# Designing an antibody Fv against YjaB

How can an antibody grip a surface crowded with charge? On the putative N-acetyltransferase YjaB, the site combines acidic helices with neighbouring strands and loops, where basic, aromatic and aliphatic side chains mix with more acids. A binder must replace the water around these polar groups while covering the nonpolar patches between them.

Target sequence: MNKGDIRRAQVADAPAMARIVSDWEAATDWMPSIYGPEEIADMIREAMPEREMWVAGNPIEGYLSFDPKVNRVGGLYCRKTGAGLGKALMEKAKEGRDFIWLHTHEANEAAQRFYKREGFEEVSRHDGDIHKGLREVRMEWRR

Starting design: VH: QVQLKESGPGLVAPSQSLSITCTVSGFSITLYIFNWVRQPPGKGLEWLGMIFGSGITRYNSALKSRLSISKDNSKSQVFLKMNSLHTDDTARYYCARLSDGIIAYWGQGTTLTVSS VL: DIQMTQSPASLSASVGETVTITCRASGNIVDKLAWYQQKQGKSPQLLVYYADVLEDGVPSRFSGSGSGTQYSLKINSLQPEDFGSYYCQHYYNSVRTFGGGTKLEIK

Predicted structure:
Amino acid sequence: MNKGDIRRAQVADAPAMARIVSDWEAATDWMPSIYGPEEIADMIREAMPEREMWVAGNPIEGYLSFDPKVNRVGGLYCRKTGAGLGKALMEKAKEGRDFIWLHTHEANEAAQRFYKREGFEEVSRHDGDIHKGLREVRMEWRR
Amino acid sequence: QVQLKESGPGLVAPSQSLSITCTVSGFSITLYIFNWVRQPPGKGLEWLGMIFGSGITRYNSALKSRLSISKDNSKSQVFLKMNSLHTDDTARYYCARLSDGIIAYWGQGTTLTVSS
Amino acid sequence: DIQMTQSPASLSASVGETVTITCRASGNIVDKLAWYQQKQGKSPQLLVYYADVLEDGVPSRFSGSGSGTQYSLKINSLQPEDFGSYYCQHYYNSVRTFGGGTKLEIK
Repeated sequence: MNKGDIRRAQVADAPAMARIVSDWEAATDWMPSIYGPEEIADMIREAMPEREMWVAGNPIEGYLSFDPKVNRVGGLYCRKTGAGLGKALMEKAKEGRDFIWLHTHEANEAAQRFYKREGFEEVSRHDGDIHKGLREVRMEWRR
Repeated sequence: QVQLKESGPGLVAPSQSLSITCTVSGFSITLYIFNWVRQPPGKGLEWLGMIFGSGITRYNSALKSRLSISKDNSKSQVFLKMNSLHTDDTARYYCARLSDGIIAYWGQGTTLTVSS
Repeated sequence: DIQMTQSPASLSASVGETVTITCRASGNIVDKLAWYQQKQGKSPQLLVYYADVLEDGVPSRFSGSGSGTQYSLKINSLQPEDFGSYYCQHYYNSVRTFGGGTKLEIK
């Protein structure tokens, strides 16, 4: 078991989780920064009762948000790539399930490569107005 | 059980200010995001703004100069203030809470009439 | 702010008919779209979220669809309790915008 020990997120973890998202958005040219880190933390806390949220590392270096009502991975963020944190977090979403799905941005090629390695397949793309917003890819995983 | 109850003045003269209180029961308001929505008689829903758990606010851009949303965590209350009232501000005013980013819990609303 | 254009503004239909209500967003809202039902004198109630997911307890004759900027609510085999007003709303960003509403009346 690596240093990325996985556990359920608690309310006190929300600021650290939010910083991971905020830092990723700040470093990502094509991703608009709609919310600051305080608002992201508020949204994480507000969503916790409805989601399965898992954190990795001490200090926290990654997290996954899973919506069990619809079997959707709502978010997966890791500070370090290639360290196995994303895979360990994704295994929590897969545990006890035969089907999960997600949306990822078309521009997020690294995430798409990761999801394909994790056994996801692309099933559709949203053909929205590419000049007005971000296009998304729906990906599905089946056991 | 989540409960949201709005209370306000009912009748206000033009140019005065509105203050409406949403009293919350069944859960702590510290962690949640609250919205205000209004509905003029016979018309549709209009989102006014929201307040995050941290106290950060966001507003409908068309009304932003006249709105203030605040809360008191110790009293479990969320407040809407609107200045410079017009007769067009006559509406039913709702307090609502998010669940996973979606407005899912609504109060009964309280009616404000702006009339001389 | 992203604007929601909802149509039709009003609709008359008989019990047993199927109706469709549409919403168009002025920008991509990435399936962050909810539908609400409001019966006369009542608060709105959530029907659909994420464009096509039914809220618990909502009858299966309701369905949502769409993506990007175009979304629809379909009500199959209308029942007497389905008459009222319907609103779409996006929740893509920090501002929420409702569509103008559709009043569904019994013919």

All structures and outcomes here are model predictions, not experimental measurements. Binder residues are marked VH or VL and numbered sequentially along each chain; unmarked residues belong to the target. Each variant is built from and compared with the incumbent, the best design so far.

## 1. VH Tyr32Ile and VH Phe52Asn

What happens when aromatic rings in CDR-H1 and CDR-H2 give way to smaller side chains?

Result: Predicted binding is much weaker, and the starting design stays. VH Tyr32 only grazes Glu46 and Pro49, whereas VH Phe52 lies against Tyr35, Glu39, Asp42 and Met43. Losing that broad nonpolar cover is the likelier cause, but the edits come together and the variant cannot be placed reliably on the target.

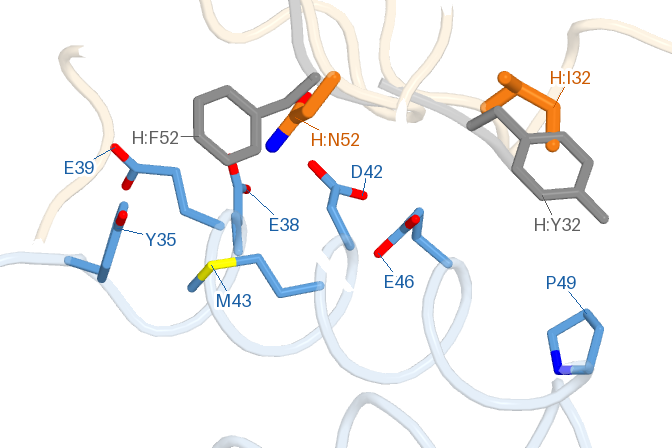
VH Phe52Asn and Tyr32Ile overlaid on the earlier pose near Tyr35, Asp42, Met43 and Glu46, with old side chains gray, new ones orange and target residues blue. Here and below, any dashes link polar atoms that lie close in one sampled model; the discussion ignores those that don't recur across predictions.

## 2. VL Val30Tyr

How does a large aromatic fare in CDR-L1?

Result: Predicted binding is essentially unchanged, so the incumbent remains. VL Val30 rests against Glu136, and tyrosine also reaches Leu134. The added surface brings no evident benefit.

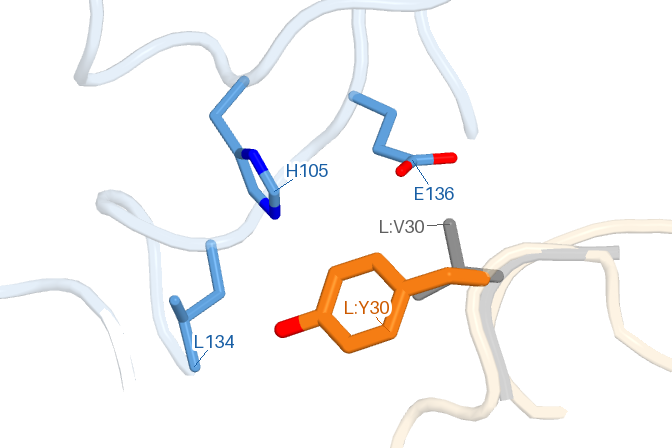
VL Val30Tyr with His105, Leu134 and Glu136.

## 3. VL Ser94Asn

What does a longer polar side chain do in CDR-L3?

Result: The variant ties in silico and is not kept. Asparagine still lies against Tyr35 and adds a hydrogen bond to Glu39, but the backbone hydrogen bonds from VL positions 93 and 94 to Tyr35 disappear. Gains and losses may cancel.

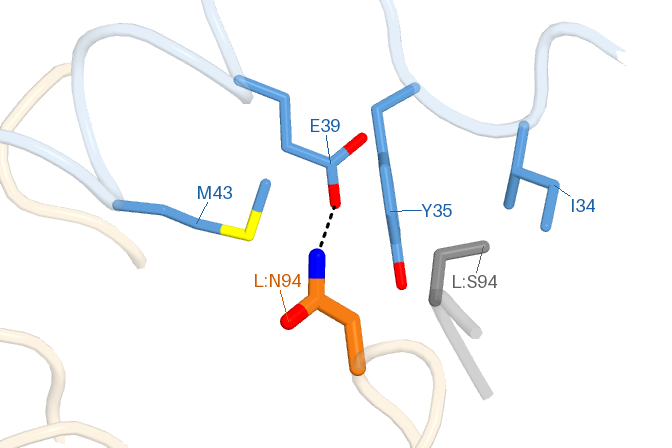
VL Ser94Asn with Ile34, Tyr35, Glu39 and Met43.

## 4. VH Gly53Ser and VL Val53Ile

What follows from slightly enlarging a residue in both CDR-H2 and CDR-L2?

Result: The predicted effect is positive, and this variant becomes the incumbent. VH Gly53 hardly meets Asp42, but serine offers that carboxylate a hydrogen bond, joining VH Ser54. VL Ile53 sits against Val70 as valine does, with a little more nonpolar surface. Either edit, or both, could explain the gain.

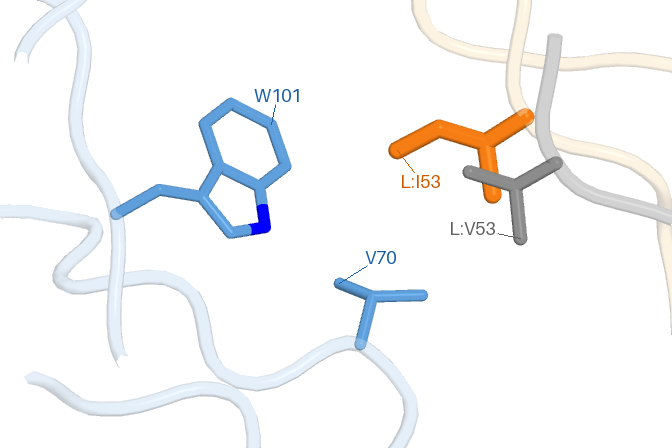
VL Val53Ile with Val70 and Trp101.

## 5. VH Leu98Arg and VH Asp100Tyr

How does CDR-H3 respond to gaining a base and losing an acid?

Result: The variant underperforms badly in silico and is discarded. VH position 98 only brushes Glu46 before and after. VH Asp100 forms a salt bridge with Arg51, touches Glu50 and binds Glu46 through its backbone; tyrosine merely leans on Arg51. The backbone hydrogen bond from VH Gly101 to Glu46 also goes. This suggests a displaced loop, which either edit could cause.

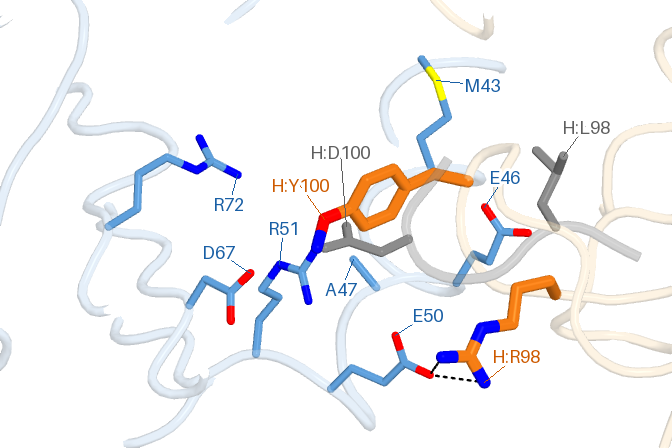
VH Asp100Tyr and Leu98Arg with Glu46, Glu50, Arg51 and Asp67.

## 6. VL Asn93Val

What if an amide in CDR-L3 becomes nonpolar?

Result: The predicted effect is neutral, and the edit is dropped. Valine keeps the contact with Ile34 but loses the backbone hydrogen bond to Tyr35, which therefore seems dispensable.

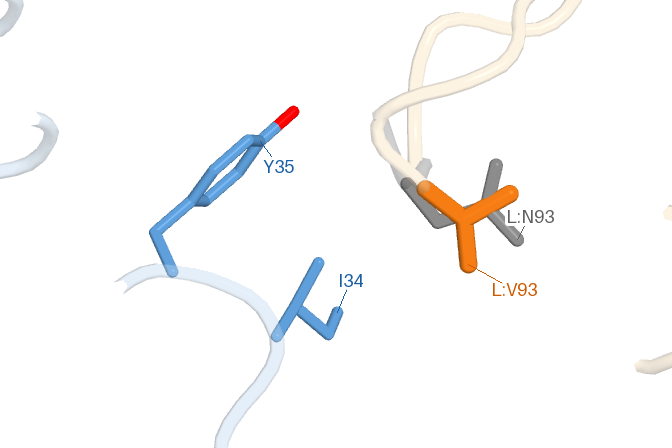
VL Asn93Val with Ile34 and Tyr35.

## 7. VL Asp31His

What comes of exchanging a carboxylate for an imidazole in CDR-L1?

Result: The modelled interaction gets stronger, making this the new incumbent. VL Asp31 places a negative charge near Glu136. Histidine instead hydrogen-bonds to that glutamate and nestles against it and His103. Turning repulsion into attraction plausibly explains the gain. Elsewhere, VL Asn28 settles against Leu134 and VL Arg96 gains a hydrogen bond to Tyr35.

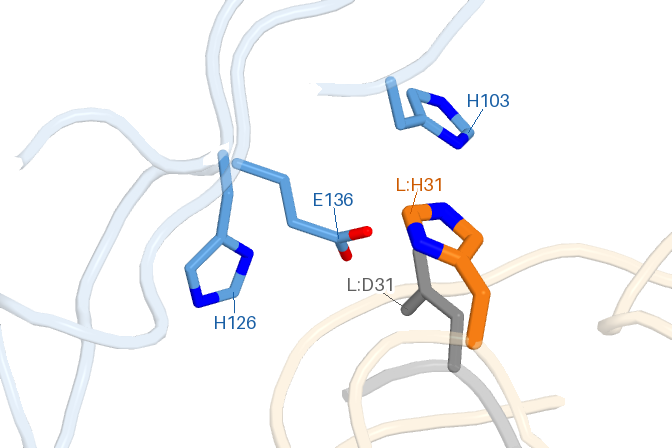
VL Asp31His with His103, His126 and Glu136.

## 8. VL Asn28Asp

What does a new negative charge do earlier in CDR-L1?

Result: Predicted binding stays about level, and the incumbent holds. VL Asn28 hydrogen-bonds to Asp129 and touches Leu134. Aspartate keeps the Leu134 contact but swaps the bond for a like-charge approach. The contacts do not explain why this costs so little.

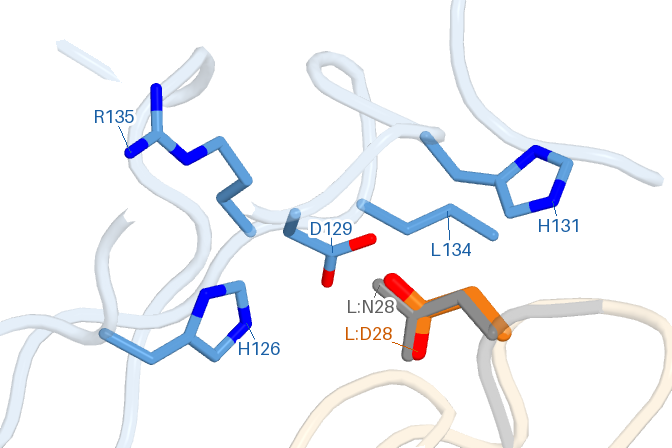
VL Asn28Asp with Asp129, His131 and Leu134.

## 9. VL Asn28Ser

How does a small hydroxyl side chain fare at the same position?

Result: The variant matches the incumbent in silico without replacing it. Serine preserves the Asp129 hydrogen bond but leaves Leu134, and VL Arg96 loses its bond to Tyr35. Neither contact of VL Asn28 appears essential on its own.

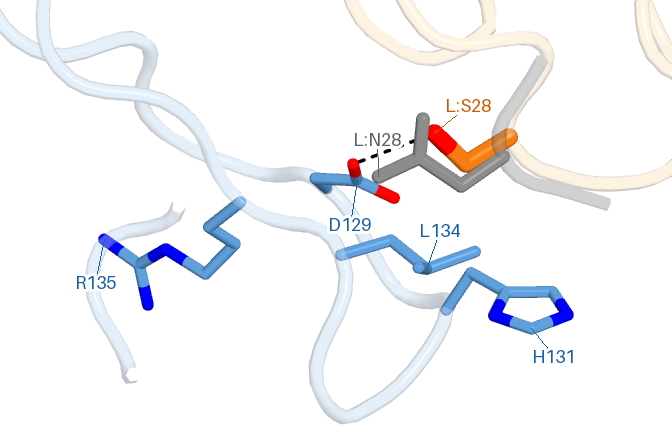
VL Asn28Ser with Asp129, His131 and Leu134.

## 10. VH Ser99Asp and VL Asn93Thr

What is the effect of an extra acid in CDR-H3 alongside threonine in CDR-L3?

Result: The modelled interaction is about as strong, so neither edit is kept. VH Asp99 retains serine's backbone hydrogen bond to Glu46 and reaches Glu50, although its charge approaches both acids. VL Thr93 largely withdraws from Ile34 and Tyr35, and VL Ser94 and Arg96 lose their bonds to Tyr35. The contacts alone would suggest a worse outcome.

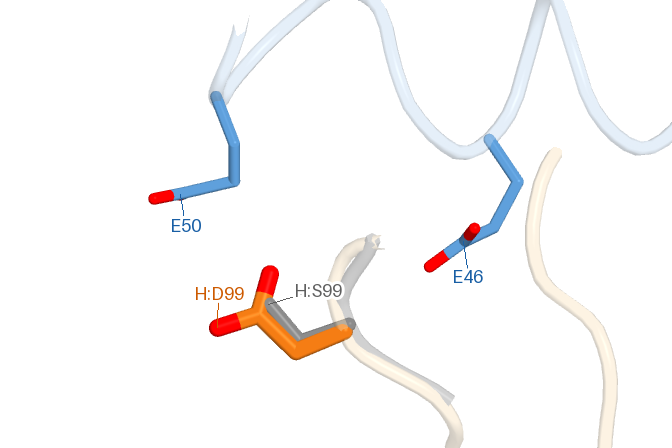
VH Ser99Asp with Glu46 and Glu50.

## 11. VH Asp100Asn and VL Val30Phe

What happens when a CDR-H3 acid becomes an amide and CDR-L1 gains a ring?

Result: Predicted binding barely moves, and the incumbent stands. VH Asn100 keeps the Glu46 backbone bond and Glu50 contact, replaces the Arg51 salt bridge with a hydrogen bond, and removes a like-charge approach to Asp67. VL Phe30 extends beyond Glu136 to His105 and Leu134. Unless the edits offset each other, the loop's fit may matter more than the charge at VH position 100.

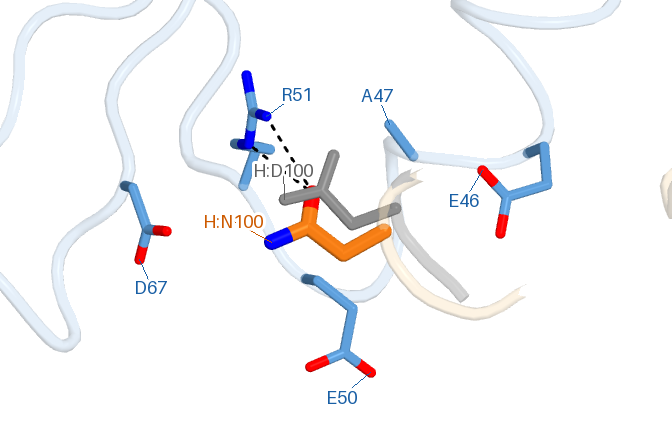
VH Asp100Asn with Glu46, Glu50, Arg51 and Asp67.

## 12. VL Val30Leu and VL Ser94Ala

How do aliphatic replacements in CDR-L1 and CDR-L3 perform?

Result: They make no clear predicted difference and are not retained. Like phenylalanine, VL Leu30 adds His105 and Leu134 to valine's Glu136 contact. VL Ala94 keeps both the packing and the backbone bond with Tyr35, neither of which needs a hydroxyl.

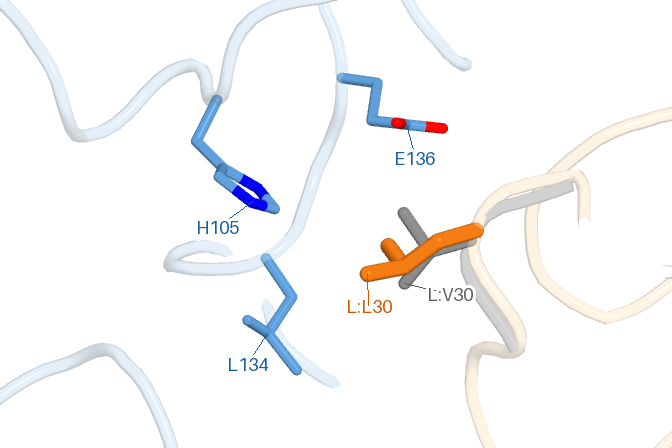
VL Val30Leu with His105, Leu134 and Glu136.

## 13. VH Ser99Asp and VL Ser94Ala

What do these previously tried edits do together?

Result: The predicted effect is neutral, leaving the incumbent in place. VH Asp99 again keeps the Glu46 bond while crowding Glu46 and Glu50 with like charge, and VL Ala94 preserves the Tyr35 contacts. Both positions hydrogen-bond through the backbone, which may explain their tolerance.

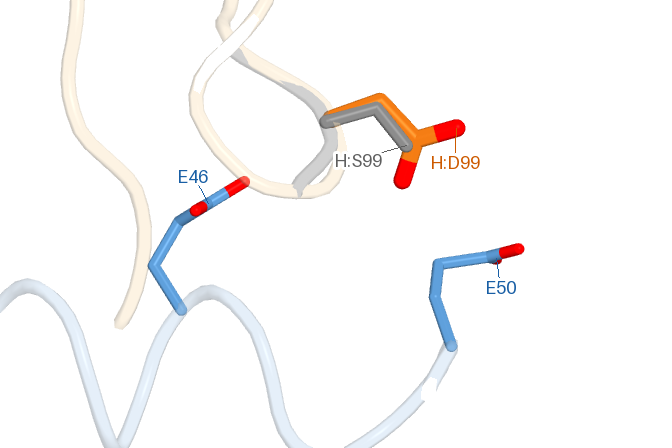
VH Ser99Asp with Glu46 and Glu50.

## 14. VL Asp56Ser

What does removing a charge from CDR-L2 do?

Result: Predicted binding is much the same, and the edit is set aside. VL Asp56 forms a salt bridge with Lys69, while serine has no lasting target contact. Water may compete well for this ion pair, leaving little to lose.

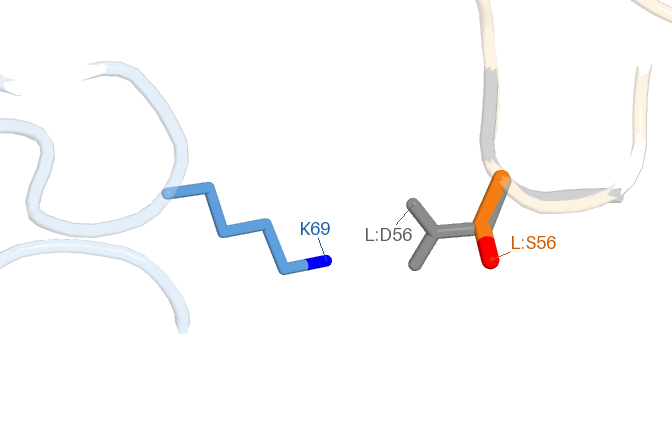
VL Asp56Ser with Lys69.

## The final design

The best design is variant 7, carrying VH Gly53Ser, VL Val53Ile and VL Asp31His. It far outperforms the starting design in silico, and its interface is modelled with confidence.

Final design: VH: QVQLKESGPGLVAPSQSLSITCTVSGFSITLYIFNWVRQPPGKGLEWLGMIFSSGITRYNSALKSRLSISKDNSKSQVFLKMNSLHTDDTARYYCARLSDGIIAYWGQGTTLTVSS VL: DIQMTQSPASLSASVGETVTITCRASGNIVHKLAWYQQKQGKSPQLLVYYADILEDGVPSRFSGSGSGTQYSLKINSLQPEDFGSYYCQHYYNSVRTFGGGTKLEIK

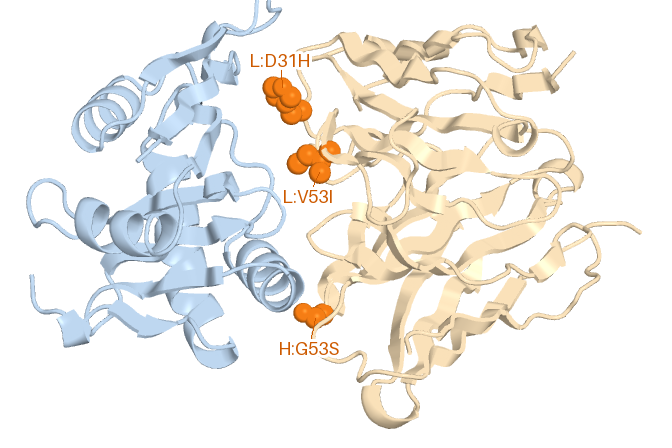
The final complex, with the target pale blue, the binder pale orange and side chains that differ from the start as orange spheres.

## What this target wants

On the acidic helices, the predictions favor nonpolar cover surrounded by hydrogen-bond donors. VH Ile33 and Phe52 cover Met43 and its neighbours, the hydroxyls of VH Ser53 and Ser54 meet Asp42, and VH Arg58 pairs with Glu39. The backbone of VH positions 99 to 101 holds Glu46, with aspartate or asparagine at VH 100 facing Arg51.

Across the strands and loops, the predictions favor histidine over an acid at VL 31 beside Glu136, and an aliphatic residue at VL 53 against Val70. VL Tyr50 covers Arg72, Trp101 and His103, though no variant tests it. VL positions 28, 30, 56, 93 and 94 tolerate the replacements tried, and extra bulk at VL 30 brings no predicted gain.

Besides an acid at VL 31, the changes to avoid are those that strip the rings from VH 32 and 52 or put bulky residues at VH 98 and 100, although each was tested only as a pair.